Designing a minibinder against FlgN

The binder covers a largely helical surface of the flagellar protein FlgN from Planctomycetota. One stretch of this surface is rich in hydrophobic side chains, and a neighbouring stretch mixes them with charged ones. The binder is an 87-residue minibinder with four helices.

Target sequence: MNIWFDELIETFDRLLATYRELLETAKIKYHCLVSGHIAELEMLIYREKNQVEIAQLLEEKRQNIVNHYCQFYDIQEKNITVTSLISKIDNICREKICSCLDNLKHVIKELQEINQTNMTLIHYSLEITEDVMKIFCPSAYQYPVYQHTGKKQDNKFPKIFIDTEM

Starting binder: MSVAERFRRILDDGGPDPHEFVEALRELVEALERKRRRRRGPDSEDEEERFARRLREAFVEFLEGGESEESYVRFLRRFFRAAIDYL

Here is the predicted structure of the unmutated complex.
Amino acid sequence: MNIWFDELIETFDRLLATYRELLETAKIKYHCLVSGHIAELEMLIYREKNQVEIAQLLEEKRQNIVNHYCQFYDIQEKNITVTSLISKIDNICREKICSCLDNLKHVIKELQEINQTNMTLIHYSLEITEDVMKIFCPSAYQYPVYQHTGKKQDNKFPKIFIDTEM
Amino acid sequence: MSVAERFRRILDDGGPDPHEFVEALRELVEALERKRRRRRGPDSEDEEERFARRLREAFVEFLEGGESEESYVRFLRRFFRAAIDYL
């Protein structure tokens, strides 16, 4: 019984650490964008991809822990949240998990906001290059990447950041 | 420099104003236009042709890479490098 919650707490701690690293990477990307240090962004995007992969694996692990607990205790509810499961445990374990969930919510919200800002800056930079491309490479001006309203960019962040239903 | 030190600098320094960044990009475009208007003789025409070729190559690569953040950033990097070399 305590093994399930100890493993769950450890998984949440690793998720929180990984999302904090993602937030750091996103803040450095913002600085590079506004400072014009575009060359460093490629390394940061690669780092971000690796961090996202780690977060994906940890989210899968968290879901498996919850599913295994539900199977062991014959709980038949769909879409069971961690919060509903921890209502059945002692106060100390519950308080630890709730604290991790609160911290995760705050980090994920801040990450979503800065990721949206970073993508907006990238798109704006692309729009500015359009004037130069029209002059020096006229055939390029018709492609959708330079259209501000045509091929709509999804302002939503990657689904793995948004689908955190704890 | 550690990630923690970079984070502290971002928080302490505040970073440049996004409006100033946008204005710097517009100034780059104006500089490129001024250089083109002032070109003289075959050396200037060769220099411009090399710049245009680099832009076309970067754009073709961008189209092949699709609409991803990585493709956008790679195009911007090649664009700015070519522009700096041309100026």
């Amino acid at each position: 019984m305590n093994i399930w919650f100890d493993e769950l707490i450890e998984t949440f701690d690793r998720l929180l650490a990984t999302y904090r690293e993602l937030l750091e990477t996103a803040k450095i990307k913002y600085h590079c964008l506004v400072s014009g240090h575009i060359a460093e962004l490629e390394m940061l995007i690669y780092r971000e991809k690796n961090q996202v992969e780690i977060a994906q694996l940890l989210e899968e692990k968290r879901q498996n822990i919850v599913n295994h607990y539900c199977q062991f205790y014959d709980i038949q509810e769909k879409n069971i949240t961690v919060t509903s499961l921890i209502s059945k445990i002692d106060n100390i374990c519950r308080e630890k998990i709730c604290s991790c969930l609160d911290n995760l919510k705050h980090v994920i919200k801040e990450l979503q906001e800065i990721n949206q800002t970073n993508m907006t800056l990238i798109h704006y930079s692309l729009e500015i290059t359009e004037d130069v491309m029209k002059i020096f490479c006229p055939s390029a001006y018709q492609y959708p990447v330079y259209q501000h309203t045509g091929k709509k960019q999804d302002n939503k962040f990657p689904k793995i950041f948004i689908d955190t239903e704890m | 420099m550690s990630v923690a030190e970079r984070f502290r600098r971002i928080l302490d320094d505040g970073g440049p104003d996004p409006h100033e960044f946008v204005e710097a990009l517009r100034e780059l475009v104006e500089a490129l236009e001024r250089k083109r208007r002032r070109r003289r003789g075959p050396d200037s025409e060769d220099e411009e042709e090399r710049f245009a070729r680099r832009l076309r190559e970067a754009f073709v690569e961008f189209l092949e890479g699709g609409e991803s953040e990585e493709s956008y950033v790679r195009f911007l990097r090649r664009f700015f490098r070519a522009a700096i070399d041309y100026l």

At the start, binder helices 2 and 3 lie against the target's Y124, I128, V132, M133 and F136, while helix 4 reaches its I38, I122 and L126 and forms salt bridges with its K29, E42 and K49. All structures and outcomes here are computed, and none has been checked by experiment. Each round alters the baseline, meaning the best design so far, and every change is to a binder residue.

Round 1. L63R, in helix 3, is predicted to bind worse. Arginine still rests against target Y143, as leucine did, but the binder shifts, and its F21, R56 and F59 lose contact with target L33, C137 and Y146 respectively. New contacts form elsewhere, so the cost may lie in the overall repositioning. The starting design remains the baseline.

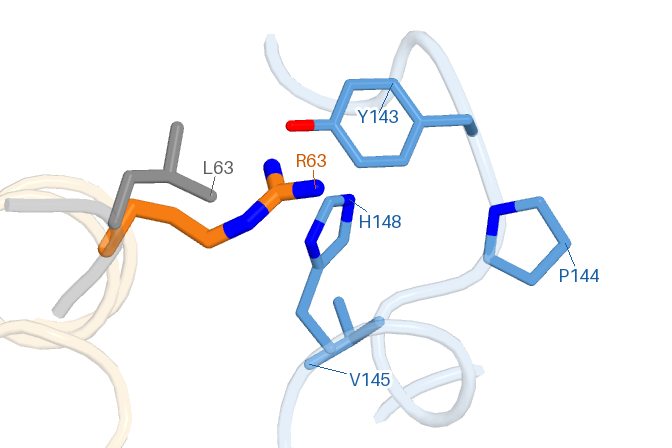
L63R near target Y143 and V145, with the old side chain in gray, the new one in orange and target residues in blue. These views use one predicted model apiece and draw its polar contacts as dashes; the text goes by what most predictions agree on, which may be fewer bonds.

Round 2. V22Y, in helix 2, comes out ahead in the prediction. Valine touched only target Y124, whereas tyrosine also reaches I128. The larger ring plausibly covers hydrophobic surface that valine left open, although contacts also rearrange around binder helix 1 and the following loop. Y22 is carried forward.

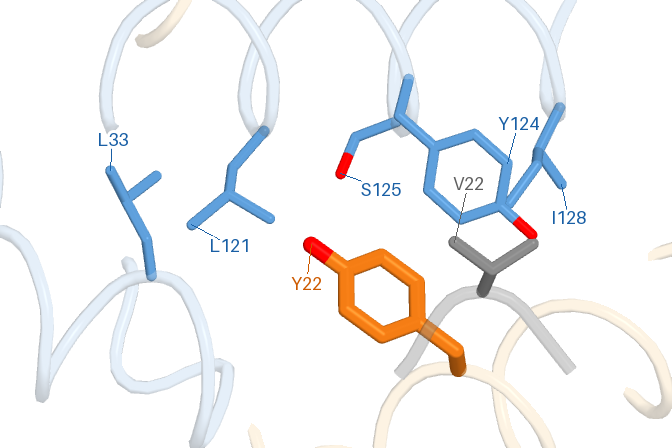
V22Y among target L33, Y124, S125 and I128.

Round 3. R8A+E67G leaves predicted binding about the same. Position 8, in helix 1, has no lasting contact with the target before or after, and the loop residue E67 only grazed target K152, which glycine no longer does. Neither side chain appears to contribute much. The pair is not kept.

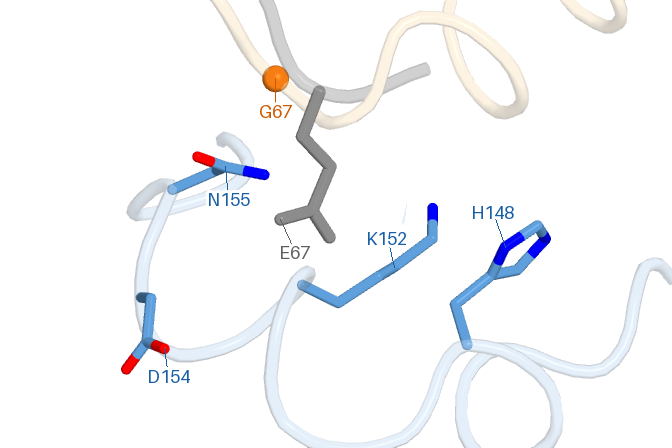
E67G near target H148 and K152.

Round 4. D17P, in the loop between helices 1 and 2, is predicted to boost binding. Aspartate brushed target V34 and proline only brushes S35, so direct contact explains little. Nearby, binder F21 gains a backbone hydrogen bond to target V34, and binder I10 moves from target G36 to I38. Proline restricts the backbone and may favor a loop shape that suits this edge of the site. P17 joins the baseline.

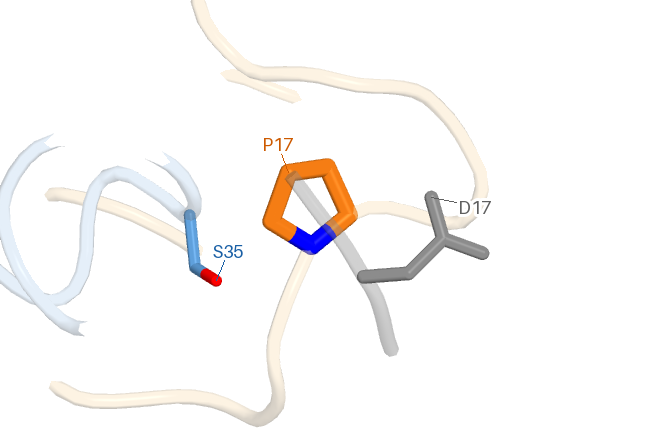
D17P beside target S35, with the old binder laid onto the new pose.

Round 5. F59Y, in helix 3, comes out level in the prediction. Phenylalanine lay against target M133 and Y143, while tyrosine keeps only M133 and its hydroxyl finds no hydrogen bond on the target. The Y143 contact therefore seems dispensable at this position. F59 stays.

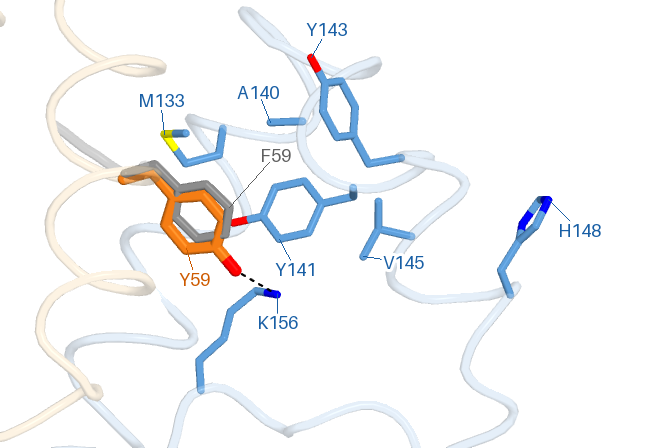
F59Y near target M133, Y143 and V145.

Round 6. V29A, in helix 2, makes no real difference to the score. Valine sat against target V132, and the shorter alanine just skims I128 and V132. Neighbouring binder side chains may cover this hydrophobic patch well enough to absorb the loss. The baseline keeps V29.

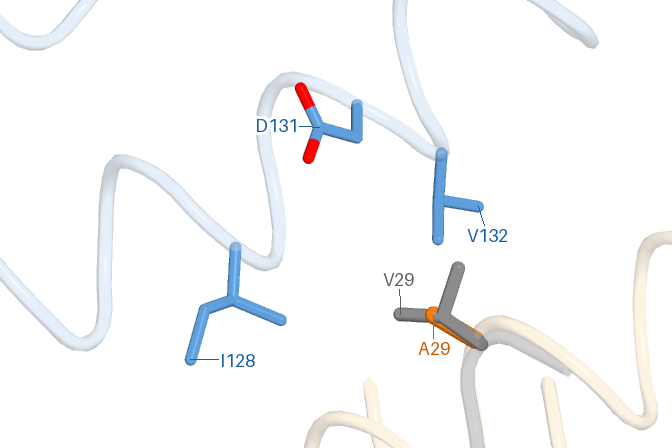
V29A facing target I128 and V132.

Round 7. F51I+R77N is predicted to bind far worse. In helix 3, isoleucine keeps the contact with target F136 but gives up V132. In helix 4, asparagine still touches target I38 but, being short and neutral, cannot replace arginine's salt bridge to E42. The lost charge pair is a reasonable suspect, though the two changes cannot be separated. Both are discarded.

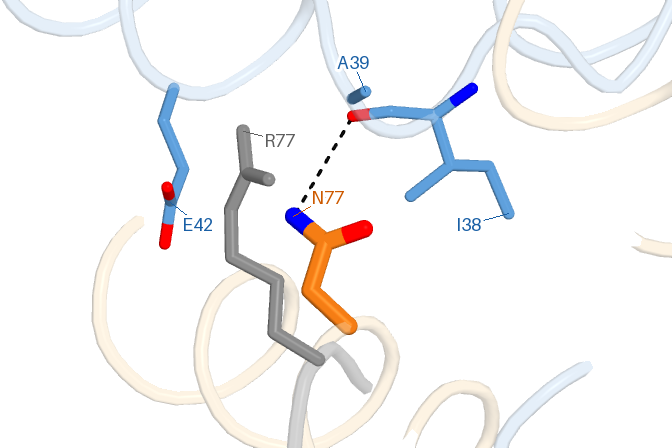
R77N beside target I38, A39 and E42.

Round 8. P16A+Y72T is predicted to bind about as well as the baseline. In the first loop, alanine trades proline's contact with target H37 for a backbone hydrogen bond to S35. In helix 4, threonine retains target I122 and L126 but loses tyrosine's packing and hydrogen bond with S125. A gain at one site could be masking a loss at the other. Neither change is adopted.

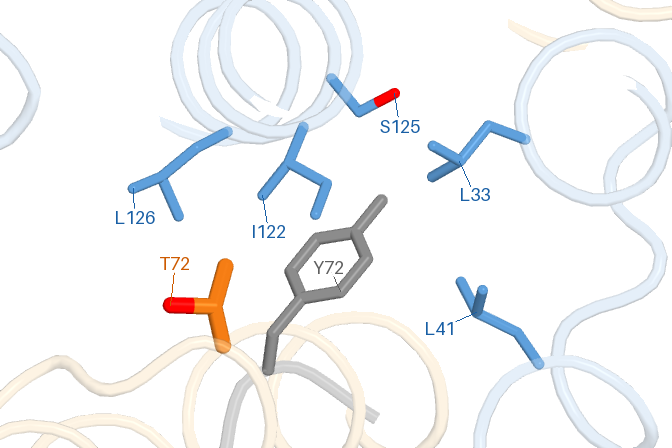
Y72T near target I122, S125 and L126.

Round 9. I10Y+F51L is superior by the score. In helix 1, tyrosine keeps isoleucine's contact with target I38 and adds hydrogen bonds to the backbone of G36 and I38, a good use for a hydroxyl on a long side chain. In helix 3, leucine holds target F136 and lets go of V132. Binder Y22 also switches its hydrogen bond from the backbone of target L121 to that of L33. Credit belongs to the pair, and both enter the baseline. Because leucine loses V132 just as isoleucine did, that loss alone is unlikely to explain round 7.

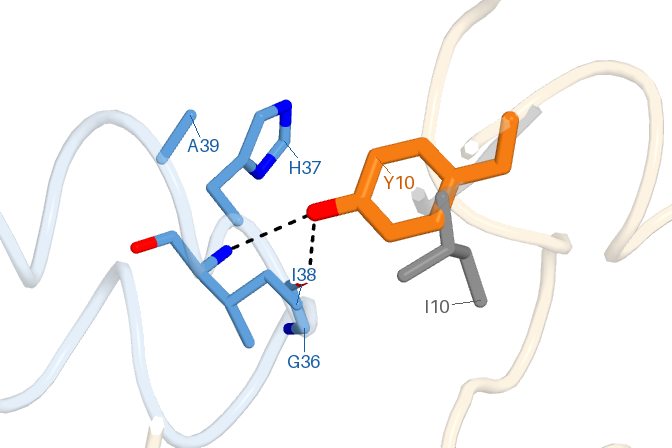
I10Y against target G36, H37 and I38.

Round 10. F62Y+F75Y leaves the prediction essentially unchanged. Both rings, in helices 3 and 4 respectively, stay on target L126, and Y75 adds packing and a hydrogen bond with target T129. Meanwhile binder Y22 loses touch with target I128. The extra polar contact brings no net gain, and both phenylalanines remain.

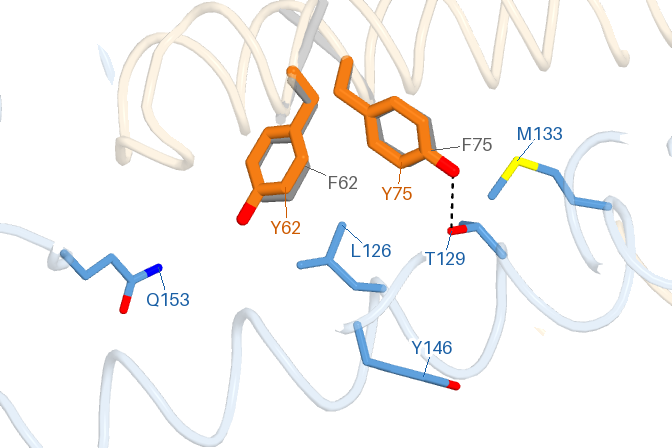
F62Y+F75Y around target L126, T129 and M133.

Round 11. Y72T, this time alone, is predicted to diminish binding sharply. Tyrosine reached from helix 4 to target L41, I122, S125 and L126 and hydrogen-bonded to S125; threonine reaches only I122 and L126. Binder L25 also comes away from target S125 and T129. The ring appears to bridge the two stretches of the surface in this baseline. The same change was tolerated in round 8, perhaps because P16A compensated or because that baseline differed. Y72 is retained.

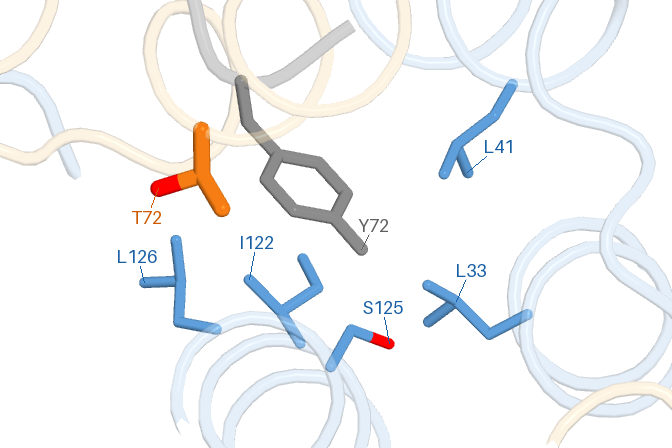
Y72T among target L41, I122, S125 and L126.

Round 12. F75Y by itself comes out even with the baseline in the prediction. The helix 4 ring again keeps target L126 and gains packing and a hydrogen bond with T129. A hydroxyl must shed water to form such a bond, which may cancel the benefit. F75 stays.

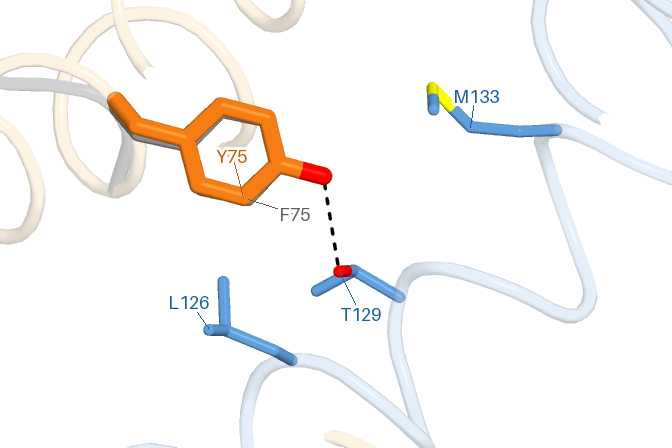
F75Y beside target L126, T129 and M133.

Round 13. L63R, applied to the present baseline, is predicted to bind about the same. Either side chain reaches from helix 3 to target Y143, and the shift seen in round 1 does not recur. This suggests that the earlier penalty depended on the surrounding design more than on arginine itself. L63 is kept.

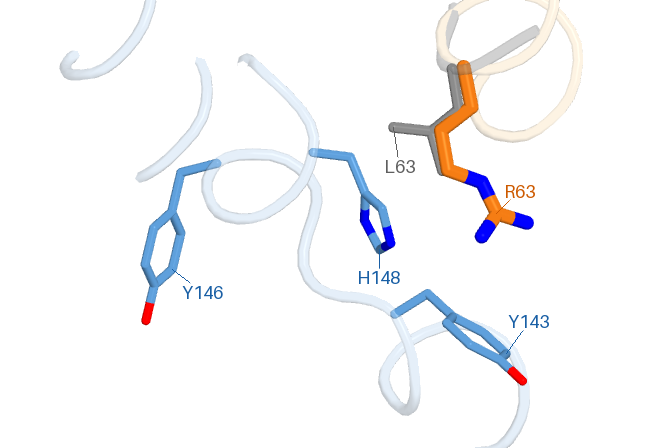
L63R near target Y143, Y146 and H148.

Round 14. Y10I+F59R is neither ahead nor behind in the prediction. Isoleucine in helix 1 keeps target I38 but loses the hydrogen bonds to the target backbone, and arginine in helix 3 keeps target M133 but loses Y143. The contacts do not explain why these losses cost so little, which cautions against crediting Y10 alone for round 9. The baseline stands.

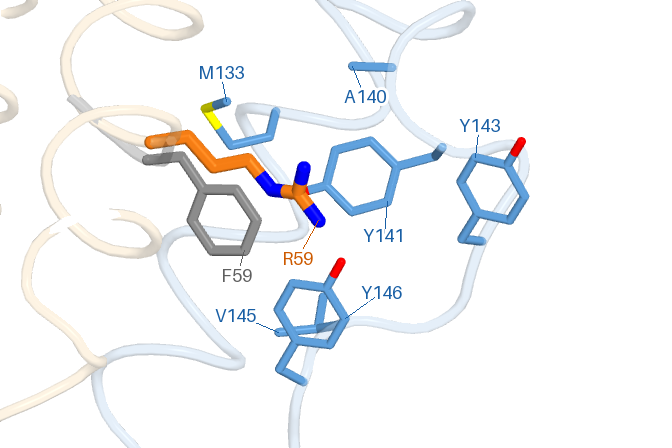
F59R near target M133, Y143 and Y146.

Round 15. F62Y alone has no clear effect on predicted binding. Both rings rest on target L126 from helix 3, and the hydroxyl adds no contact, in keeping with round 10. F62 stays.

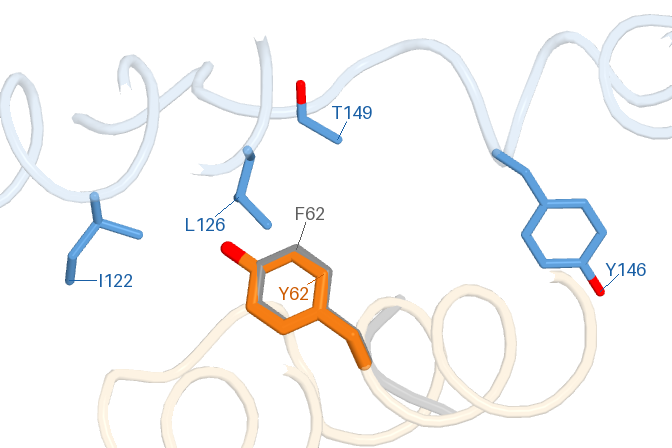
F62Y near target I122, L126 and Y146.

The best design overall is the one from round 9, carrying I10Y+D17P+V22Y+F51L. It is predicted to bind far better than the starting design, and its interface is modelled with confidence.

Final binder: MSVAERFRRYLDDGGPPPHEFYEALRELVEALERKRRRRRGPDSEDEEERLARRLREAFVEFLEGGESEESYVRFLRRFFRAAIDYL

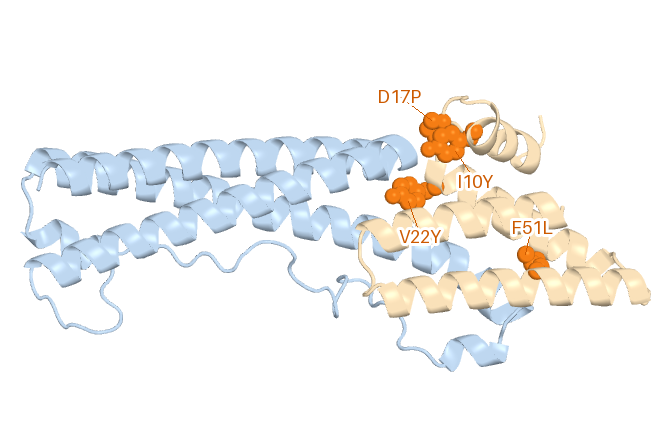
The final complex, with the target in pale blue, the binder in pale orange and the side chains that differ from the start as orange spheres.

Against this target, the predictions favor large aromatic side chains at two binder positions: tyrosine at 22, covering target Y124 and I128, and tyrosine at 72, spanning target L41, I122, S125 and L126. They also favor proline at binder position 17, beside target S35 to H37, and Y10 together with L51, facing target I38 and F136 respectively.

Around these, hydrophobic binder residues such as L25, L55 and F79 cover the target's run from I128 to F136, while binder E69, E70 and R77 pair with target K29, K49 and E42. Of these supporting residues only R77 was varied, and only alongside another change.

Binder positions 29 and 59 appear tolerant, position 63 depends on context, and added hydroxyls at 59, 62 or 75 offer no predicted gain. The predictions argue most strongly against shrinking Y72 to threonine in the final design, and against combining isoleucine at 51 with the loss of arginine at 77.